The target was the lysozyme inhibitor LprI-like N-terminal domain-containing protein of Pseudovibrio axinellae, taken as this sequence: MKSFQKLFFCFSLILIHSAISATAQTPTKQEIEVIAKCVENRGGGYPAMACYGEVTEECIGEAYQNSKMVYCAVQEYMIWDQRLNAAYQKIMKVAKPQVKTSLKSAQKSWIKFRDETCSANAMVFEGGTLASLIMADCLSEQTAVRSLQLEQFITEADLFD

The starting binder was an antibody Fv: VH: EVQLVESGGGLVQPGGSLRLSCAASGFTSLRYAFHWVRQAPGKGLEWVAYISLRKGDTSYADSVKGRFTISADTSKNTAYLQMNSLRAEDTAVYYCARTFKFNKYNIAPPYWGQGTLVTVSS VL: DIQMTQSPSSLSASVGDRVTITCRASQSIYSFLAWYQQKPGKAPKLLIYSASSLQSGVPSRFSGSRSGTDFTLTISSLQPEDFATYYCQQLLTTPWTFGQGTKVEIK

Computed backbone of the complex, before any changes:
């Protein structure tokens, strides 16, 4: 998982990095709390998809520069990525072997799907300033969906015994 | 590849109703917004309505408020324009357009359908 | 409502000419302006977004610029396929108003 996440993180951030400062980007505690409170208030699962975009929109505020919008989309993506990884690790600690094997395979397929889907969407704006923004936002949305799915799977997983 | 296909245009009498559909294909995001833009014969472009998919926000041109309703079905990747109480001045080609919306400002739509003709005539 | 005043309403030019079309916004819209090309019987095609950003697949002879509330679309060397009507649109606030259009005719 660590080297898999490092490879994924580097690949995605290389595409986005050209539009953002070279210093490591990390979500703030306040931003993490915005998503956490929103998901809790919505009860997780599909209703919590209303929380996708909340950090991005608040971070952008009144700004109109594309580079700021990309930065803000990356902030939110990182939050959903952290949530996804936490949910995945929780399942991997307690799940039955067959569940672990199936989920590991599903996660590999999902990463390929996400990367290819988001690359395809970004290509609509190839050579333009919006490509990085579409890529960052697509990664954020896809990762939000997946993290909420895995978190819901945990709550259903009285099967862990 | 994103494609938008409008349908539902036709000939209707004043006071009648039509429902336009805009079917989108390709990747769907809650960040998308749909626009309806119309063009009367020999005239310029007029923005009609929009819907933001993430929060469901809608807005309408004053000329259609109370008569037209924009909606979307994200599961079918389709936007709709319900047009009621049609008038002769509503005669136009109706274009569907789709874009991303990241802040309170709008991003210019890179995706347009082919248009569907609505004719309102006795 | 934000009014977009486009000029000229029409023009004729020869292949190879530099063509300039302007839009003036009735108030500040920052860079929230797009330029479209529309050929007869076709949907509008996005050329320029955010006042000066060239859309993917649009020839580099097209460019956009902003000075305050004045926006300019320039075609550096007009080609036969550039015969069309051009529209600007403001995207700051609803209604997302268009300019009245500029018809470009090739001599």
């Amino acid at each position: 998982m660590k080297s898999f996440q490092k490879l994924f993180f580097c690949f995605s951030l290389i595409l986005i990095h050209s539009a953002i400062s070279a210093t490591a980007q990390t979500p703030t505690k306040q931003e993490i709390e915005v998503i956490a409170k929103c998901v809790e208030n919505r009860g997780g699962g599909y209703p919590a998809m209303a929380c996708y975009g909340e950090v991005t929109e608040e971070c952008i505020g009144e700004a109109y520069q594309n580079s700021k919008m990309v930065y803000c989309a990356v902030q939110e993506y990182m939050i959903w990525d952290q949530r996804l990884n936490a949910a995945y690790q929780k399942i991997m600690k307690v799940a039955k072997p067959q569940v672990k094997t199936s989920l590991k395979s599903a996660q590999k397929s999902w990463i390929k799907f996400r990367d290819e889907t988001c690359s395809a969407n970004a290509m609509v704006f190839e050579g333009g300033t919006l490509a990085s923004l579409i890529m960052a936002d697509c990664l954020s949305e896809q990762t939000a969906v997946r993290s909420l799915q895995l978190e819901q799977f945990i709550t259903e997983a009285d099967l862990f015994d | 590849e994103v494609q938008l296909v409008e349908s539902g245009g036709g000939l209707v009498q004043p006071g009648g109703s039509l429902r336009l559909s805009c079917a989108a294909s390709g990747f769907t995001s809650l960040r998308y917004a749909f626009h309806w833009v119309r063009q009367a014969p020999g005239k310029g472009l007029e923005w009609v309505a929009y819907i933001s998919l993430r929060k469901g926000d809608t807005s309408y041109a004053d000329s259609v408020k109370g008569r037209f309703t924009i909606s979307a079905d994200t599961s079918k990747n389709t936007a709709y324009l319900q047009m009621n109480s049609l008038r002769a001045e509503d005669t136009a080609v109706y274009y569907c357009a789709r874009t991303f919306k990241f802040n309170k400002y709008n991003i210019a739509p890179p995706y347009w359908g082919q248009g569907t003709l609505v004719t309102v005539s006795s | 409502d934000i009014q977009m005043t486009q000029s000229p309403s029409s023009l004729s030019a020869s292949v190879g000419d530099r063509v300039t079309i302007t839009c003036r916004a009735s108030q500040s819209i920052y860079s929230f302006l797009a330029w479209y090309q529309q050929k007869p019987g076709k949907a509008p095609k996005l050329l320029i977004y955010s006042a000066s950003s060239l859309q993917s697949g649009v020839p580099s002879r097209f460019s956009g610029s902003r000075s305050g509330t004045d926006f300019t679309l320039t075609i550096s060397s007009l080609q036969p396929e550039d015969f069309a009507t051009y529209y600007c649109q403001q995207l700051l606030t609803t209604p997302w108003t268009f300019g009245q259009g500029t018809k470009v005719e090739i001599k």

The site was mostly helical, with an acidic region (Glu54, Glu57, Glu62, Asp137 and Glu141) and nonpolar surfaces that included Ile60, Met69, Val124, Phe125, Leu130, Leu133 and Ile134. Binder residues are labelled VH or VL, unlabelled residues belong to the target, and numbering is sequential along each chain. All structures and binding effects were computed, and none was measured. Each round was compared with the parent sequence, the best design up to that point.

## Round 1: VH Phe102

Proline was put in place of VH Phe102, a CDR-H3 residue that lay against Leu133, Ile134 and Asp137. The replacement was predicted to impair binding severely. No reliable complex emerged, probably because proline both removed a large nonpolar surface and constrained the loop backbone.

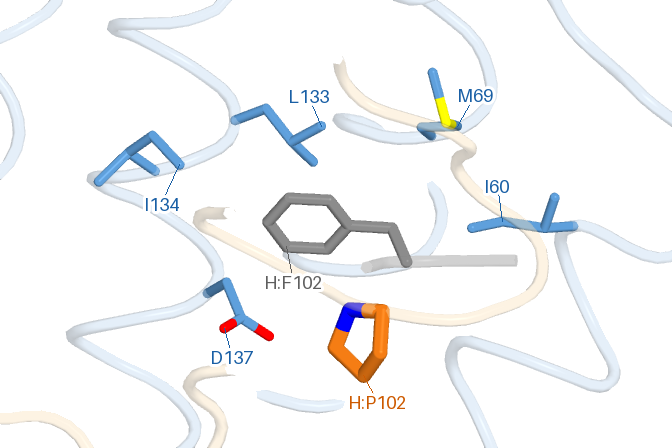
Proline in place of VH Phe102, overlaid on the parent pose near Leu133, Ile134 and Asp137, with the old side chain gray, the new one orange and target residues blue. Here and below, any dashes link polar atoms that lie close in one sampled model; the text follows the consensus of the predictions, so the two can differ.

## Round 2: VL Gln55

Leucine was tried in place of VL Gln55, which only grazed Val124 and Phe125 from CDR-L2. This was predicted to boost binding, and the variant became the parent sequence. Leucine packed against both residues, while neighbouring VL Ser56 gained packing and a backbone hydrogen bond with Val124. A nonpolar side chain presumably matched this patch better than an amide did.

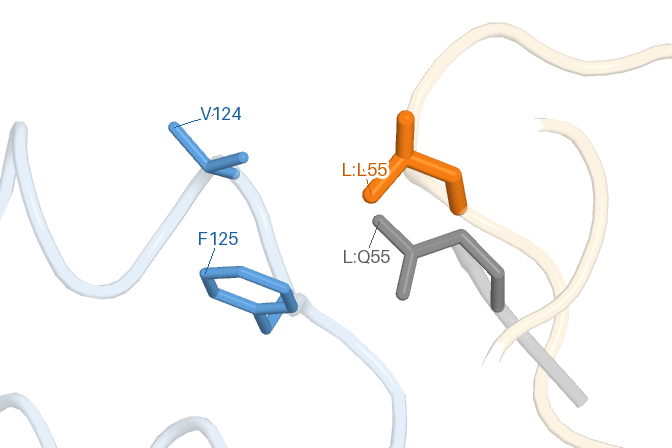
Leucine in place of VL Gln55, with Val124 and Phe125.

## Round 3: VL Tyr49

The framework residue VL Tyr49 rested on Phe125 and Leu130 and hydrogen-bonded to the Phe125 backbone. With lysine in its place, the design was a far poorer predicted binder. It could not be docked with confidence, and the loss of a ring that supplied both packing and a well-placed hydroxyl was a likely cause.

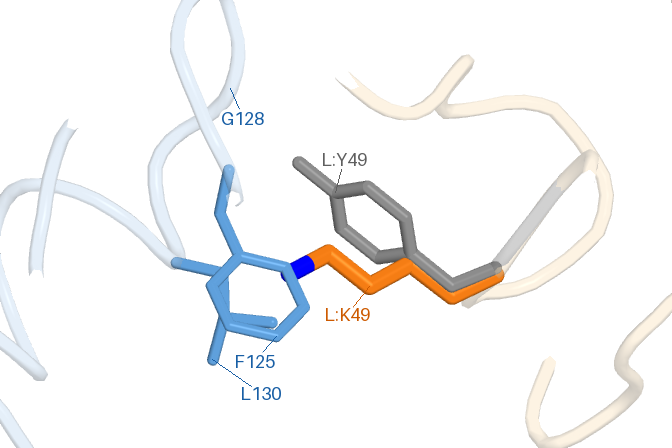
Lysine in place of VL Tyr49, overlaid on the parent pose near Phe125, Gly128 and Leu130.

## Round 4: VH Pro110

Glutamate was introduced in place of VH Pro110, which sat against Val124 and Phe125. The change was predicted to be very harmful, and no dependable pose was found. A carboxylate would be costly to bury on this hydrophobic patch, and CDR-H3 may also have needed the rigidity of proline.

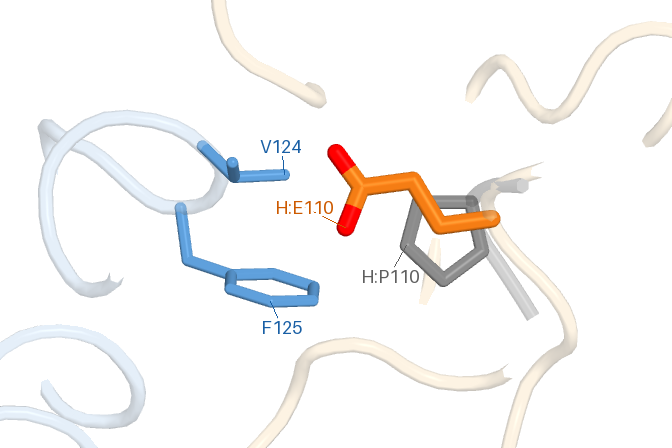
Glutamate in place of VH Pro110, overlaid on the parent pose near Val124 and Phe125.

## Round 5: VH Ser29 and Arg31, VL Tyr49 and Leu92

This round combined asparagine in place of both VH Ser29 and VH Arg31, aspartate in place of VL Tyr49, and serine in place of VL Leu92. VH Ser29 had hydrogen-bonded to Glu141, and VH Arg31 had bonded to Tyr52 and formed salt bridges with Glu57 and Asp137. VL Tyr49 had met Phe125 and Leu130, whereas VL Leu92 had no stable contact.

The combination was inferior by the score, and the pose shifted. VH Asn31 bonded to Glu141 without replacing the salt bridges, and VL Asp49 kept the packing but lost the hydrogen bond. Neither VH Asn29 nor VL Ser92 engaged the target steadily. Removing positive charge opposite an acidic surface plausibly contributed, although no replacement was isolated.

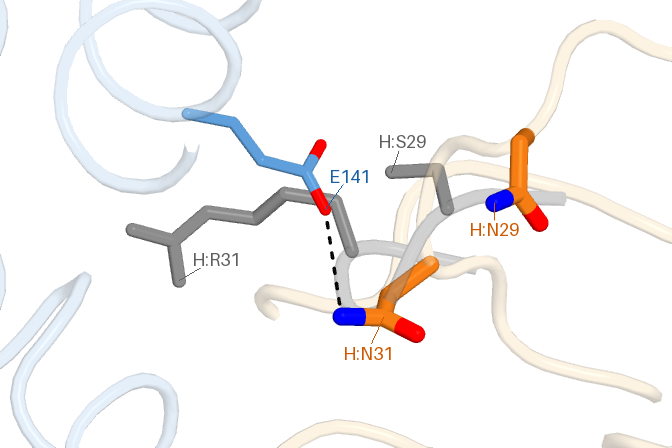
Asparagine in place of VH Ser29 and VH Arg31 near Glu141, with the parent overlaid on the new pose.

## Round 6: VH Asn103

Histidine was placed at the position of VH Asn103, whose CDR-H3 side chain touched Ile60. It was predicted to diminish binding. Histidine kept that contact and added hydrogen bonds to Glu57 and the Gly61 backbone, but VH Arg31 traded its bonds with Tyr52, Glu57 and Asp137 for contacts with Cys138 and Glu141. The larger ring may have disturbed a more valuable polar network than it created.

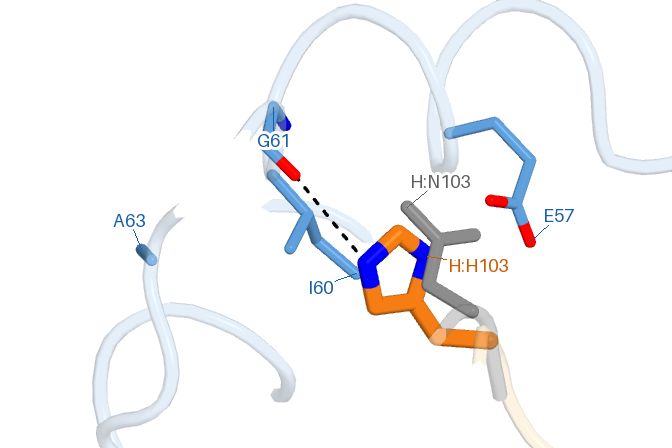
Histidine in place of VH Asn103, with Glu57, Ile60, Gly61 and Ala63.

## Round 7: VH Asn103

Glycine was next tried in place of the same VH Asn103, beside Ile60. The variant was a better predicted binder and was adopted as the parent sequence. The glycine backbone hydrogen-bonded to Glu57, and VH Lys104 gained packing on Glu62, although VH Arg54 lost its links to Ala50 and Glu57. Together with the histidine result, this suggested that a close backbone approach mattered more here than side-chain contacts.

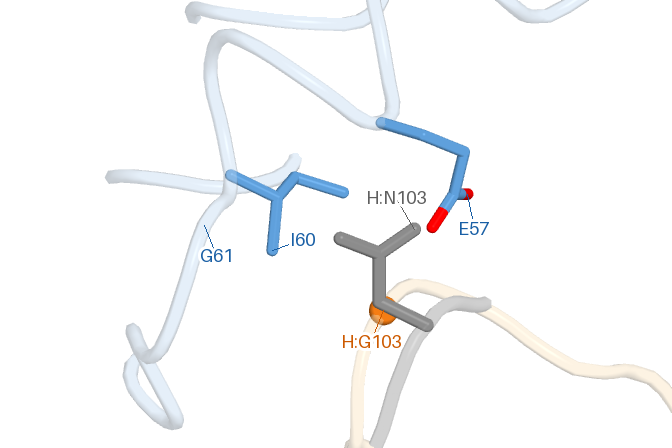
Glycine in place of VH Asn103, with Glu57, Ile60 and Gly61.

## Round 8: VH Leu30, Phe100 and Tyr105, VL Tyr49

The replacements were proline in place of VH Leu30, tyrosine in place of VH Phe100, phenylalanine in place of VH Tyr105, and isoleucine in place of VL Tyr49. In the parent, VH Leu30 touched Tyr52 and bonded through its backbone to Glu141, and VH Phe100 lay on Phe125 and Ile134. VH Tyr105 bonded to Asn66 and touched Met69, while VL Tyr49 covered Phe125 and Leu130.

Together they were predicted to diminish binding sharply, leaving no credible pose. Proline lacks a backbone NH to offer Glu141, phenylalanine lacks the hydroxyl for Asn66, and isoleucine lacks an aromatic ring. Any of these losses could have contributed.

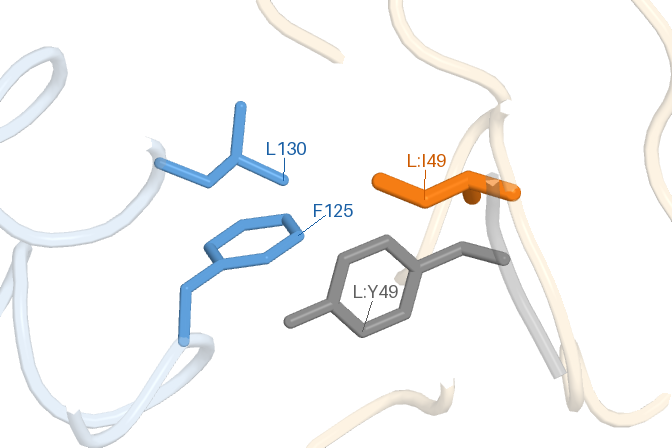
Isoleucine in place of VL Tyr49, with Phe125 and Leu130.

## Round 9: VH Phe100

Tyrosine alone was put in place of VH Phe100, over Phe125 and Ile134. It was predicted to be harmless but no improvement, so the parent was retained. The ring kept both contacts, and the hydroxyl was apparently accommodated. This replacement was therefore unlikely to explain the previous round by itself.

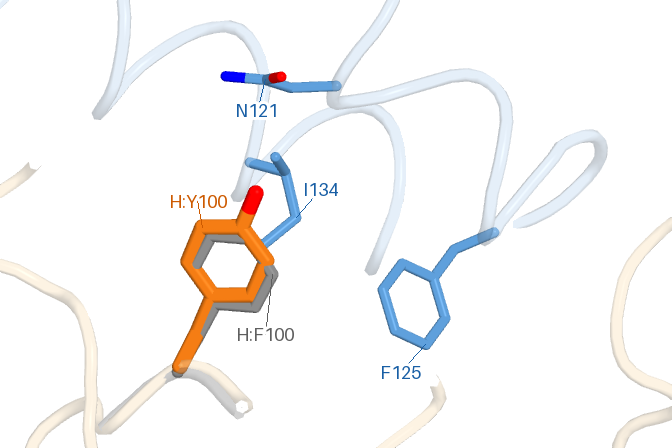
Tyrosine in place of VH Phe100, with Asn121, Phe125 and Ile134.

## Round 10: VH Ala108

VH Ala108, in CDR-H3, made only glancing contact with Phe125. Proline in its place left predicted binding essentially unchanged, and it was not kept. The contact remained marginal, and the loop seemed able to accept a rigid residue here.

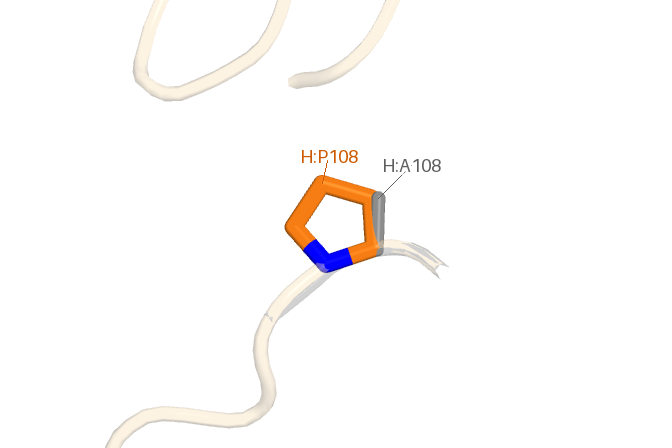
Proline in place of VH Ala108.

## Round 11: VH Phe27

Histidine was tried in place of VH Phe27, which lay against Thr117 and Gln142 from CDR-H1. The replacement was predicted to impair binding. Histidine formed a hydrogen bond to Asn121 but lost both packing contacts, suggesting that the larger, nonpolar ring was worth more than this polar bond.

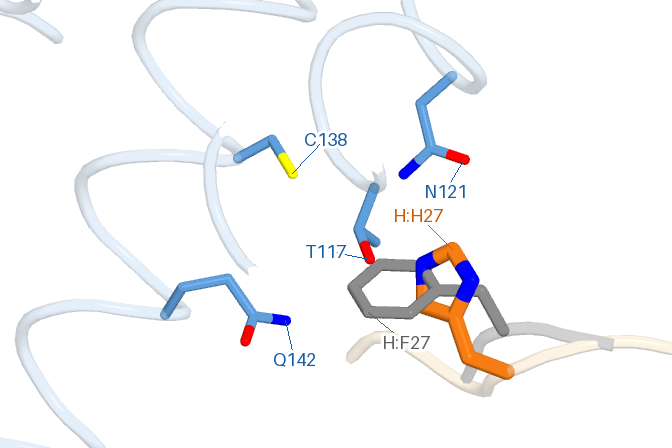
Histidine in place of VH Phe27, with Thr117, Asn121, Cys138 and Gln142.

## Round 12: VH Phe27, Leu30 and Ala108, VL Leu55

Histidine in place of VH Phe27 was combined with valine in place of VH Leu30, leucine in place of VH Ala108, and tyrosine in place of VL Leu55. VH Phe27 had touched Thr117 and Gln142, VH Leu30 had engaged Tyr52 and Glu141, VH Ala108 had brushed Phe125, and VL Leu55 had rested on Val124 and Phe125.

The result was a poorer predicted binder with a shifted pose. VH Leu108 reached Phe125 and Ile134, and VH His27 bonded to Glu141. However, VH Val30 and VH Ser29 lacked the former bonds to Glu141, VH Lys55 lost its salt bridge with Glu54, and VL Tyr55 made no lasting contact. These losses probably outweighed the gains, but the share of each replacement was unknown.

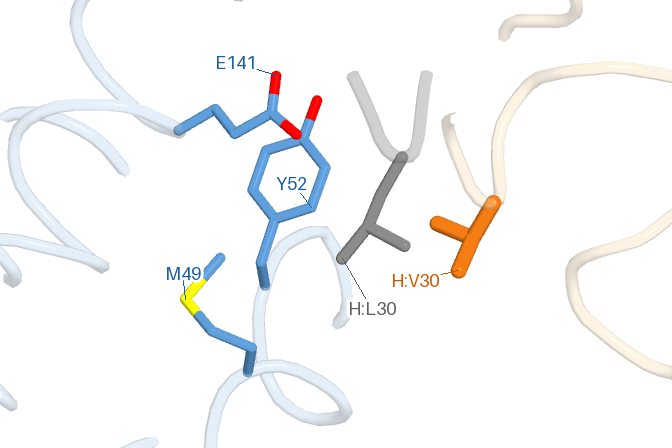
Valine in place of VH Leu30, with Met49, Tyr52 and Glu141.

## Round 13: VH Phe100 and Asn106, VL Tyr30 and Ser31

This variant carried tyrosine in place of VH Phe100, phenylalanine in place of VH Asn106, serine in place of VL Tyr30, and asparagine in place of VL Ser31. VH Phe100 had touched Phe125 and Ile134, and VL Tyr30 had touched Tyr64; the other two had no persistent contacts.

The set was superior by the score and became the parent sequence. VH Tyr100 retained only Ile134, and the other new residues made no steady contact, so their direct contacts did not explain the gain. VH Phe102 newly reached Ile60 and Met69, perhaps through a change in loop shape. Tyrosine alone had been neutral, which pointed to the other replacements or to the combination.

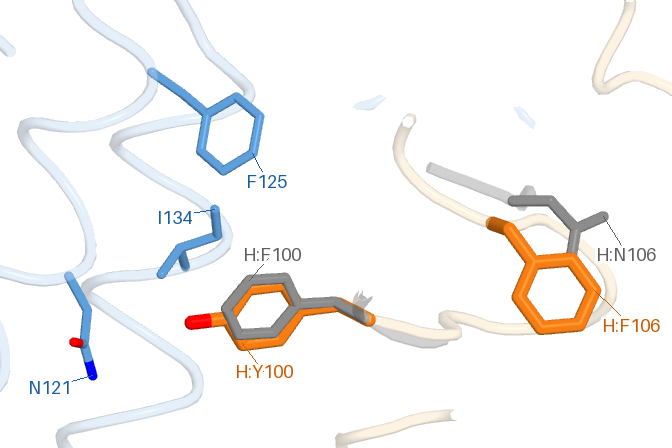
Tyrosine in place of VH Phe100 and phenylalanine in place of VH Asn106, with Asn121, Phe125 and Ile134.

## Round 14: VH Phe102

Arginine was put in place of VH Phe102, by then in contact with Ile60, Met69, Leu133 and Asp137. It was predicted to be strongly harmful. Arginine bonded to Asn66 and lay along Met69, Leu130 and Leu133, but left Ile60 and Asp137, while VH Arg31 and VH Gly103 lost their bonds to Glu57. As with proline, the likely deficit was the loss of a broad hydrophobic ring in this largely nonpolar pocket.

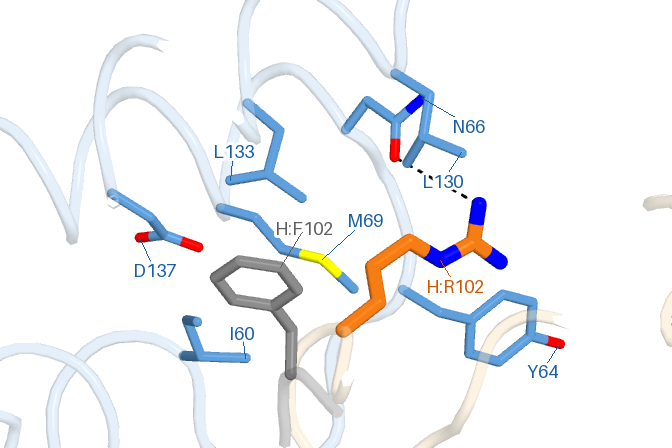
Arginine in place of VH Phe102, with Ile60, Asn66, Met69, Leu130, Leu133 and Asp137.

## The final design and the needs of the site

The best design overall came from round 13: VH: EVQLVESGGGLVQPGGSLRLSCAASGFTSLRYAFHWVRQAPGKGLEWVAYISLRKGDTSYADSVKGRFTISADTSKNTAYLQMNSLRAEDTAVYYCARTYKFGKYFIAPPYWGQGTLVTVSS VL: DIQMTQSPSSLSASVGDRVTITCRASQSISNFLAWYQQKPGKAPKLLIYSASSLLSGVPSRFSGSRSGTDFTLTISSLQPEDFATYYCQQLLTTPWTFGQGTKVEIK

It differed from the start by VH Tyr100, Gly103 and Phe106 and VL Ser30, Asn31 and Leu55. It was a far better predicted binder, with a confidently modelled interface.

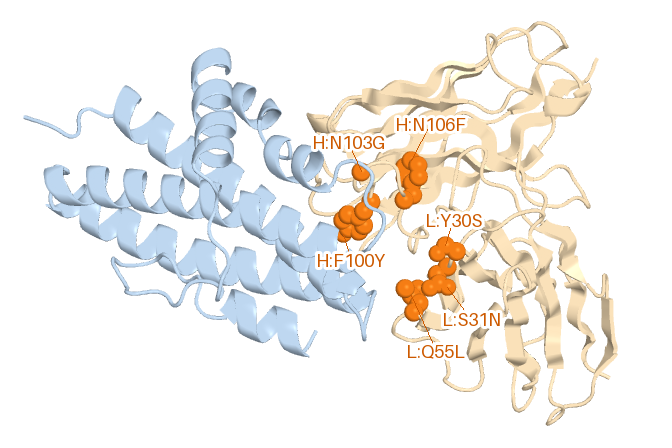
The final complex, with the target pale blue, the binder pale orange and side chains that differ from the start as orange spheres.

The predictions favored hydrophobic packing in two places. The pocket formed by Ile60, Met69 and Leu133 suited phenylalanine at VH 102. The surface from Val124 and Phe125 to Leu130 and Ile134 suited VL Tyr49, VL Leu55 and VH Pro110, with either phenylalanine or tyrosine at VH 100. At the edge, phenylalanine was preferred to histidine at VH 27.

The acidic region was met by basic residues, VH Arg31, Arg54, Lys55 and Lys104, and by hydrogen bonds from VH Ser29 and Leu30 to Glu141, although none of these was tested singly. Glycine was favored at VH 103, next to Glu57. The predictions argued against bulk there, against proline at VH 102, and against charged side chains on the nonpolar surfaces, even where the target carried negative charge nearby.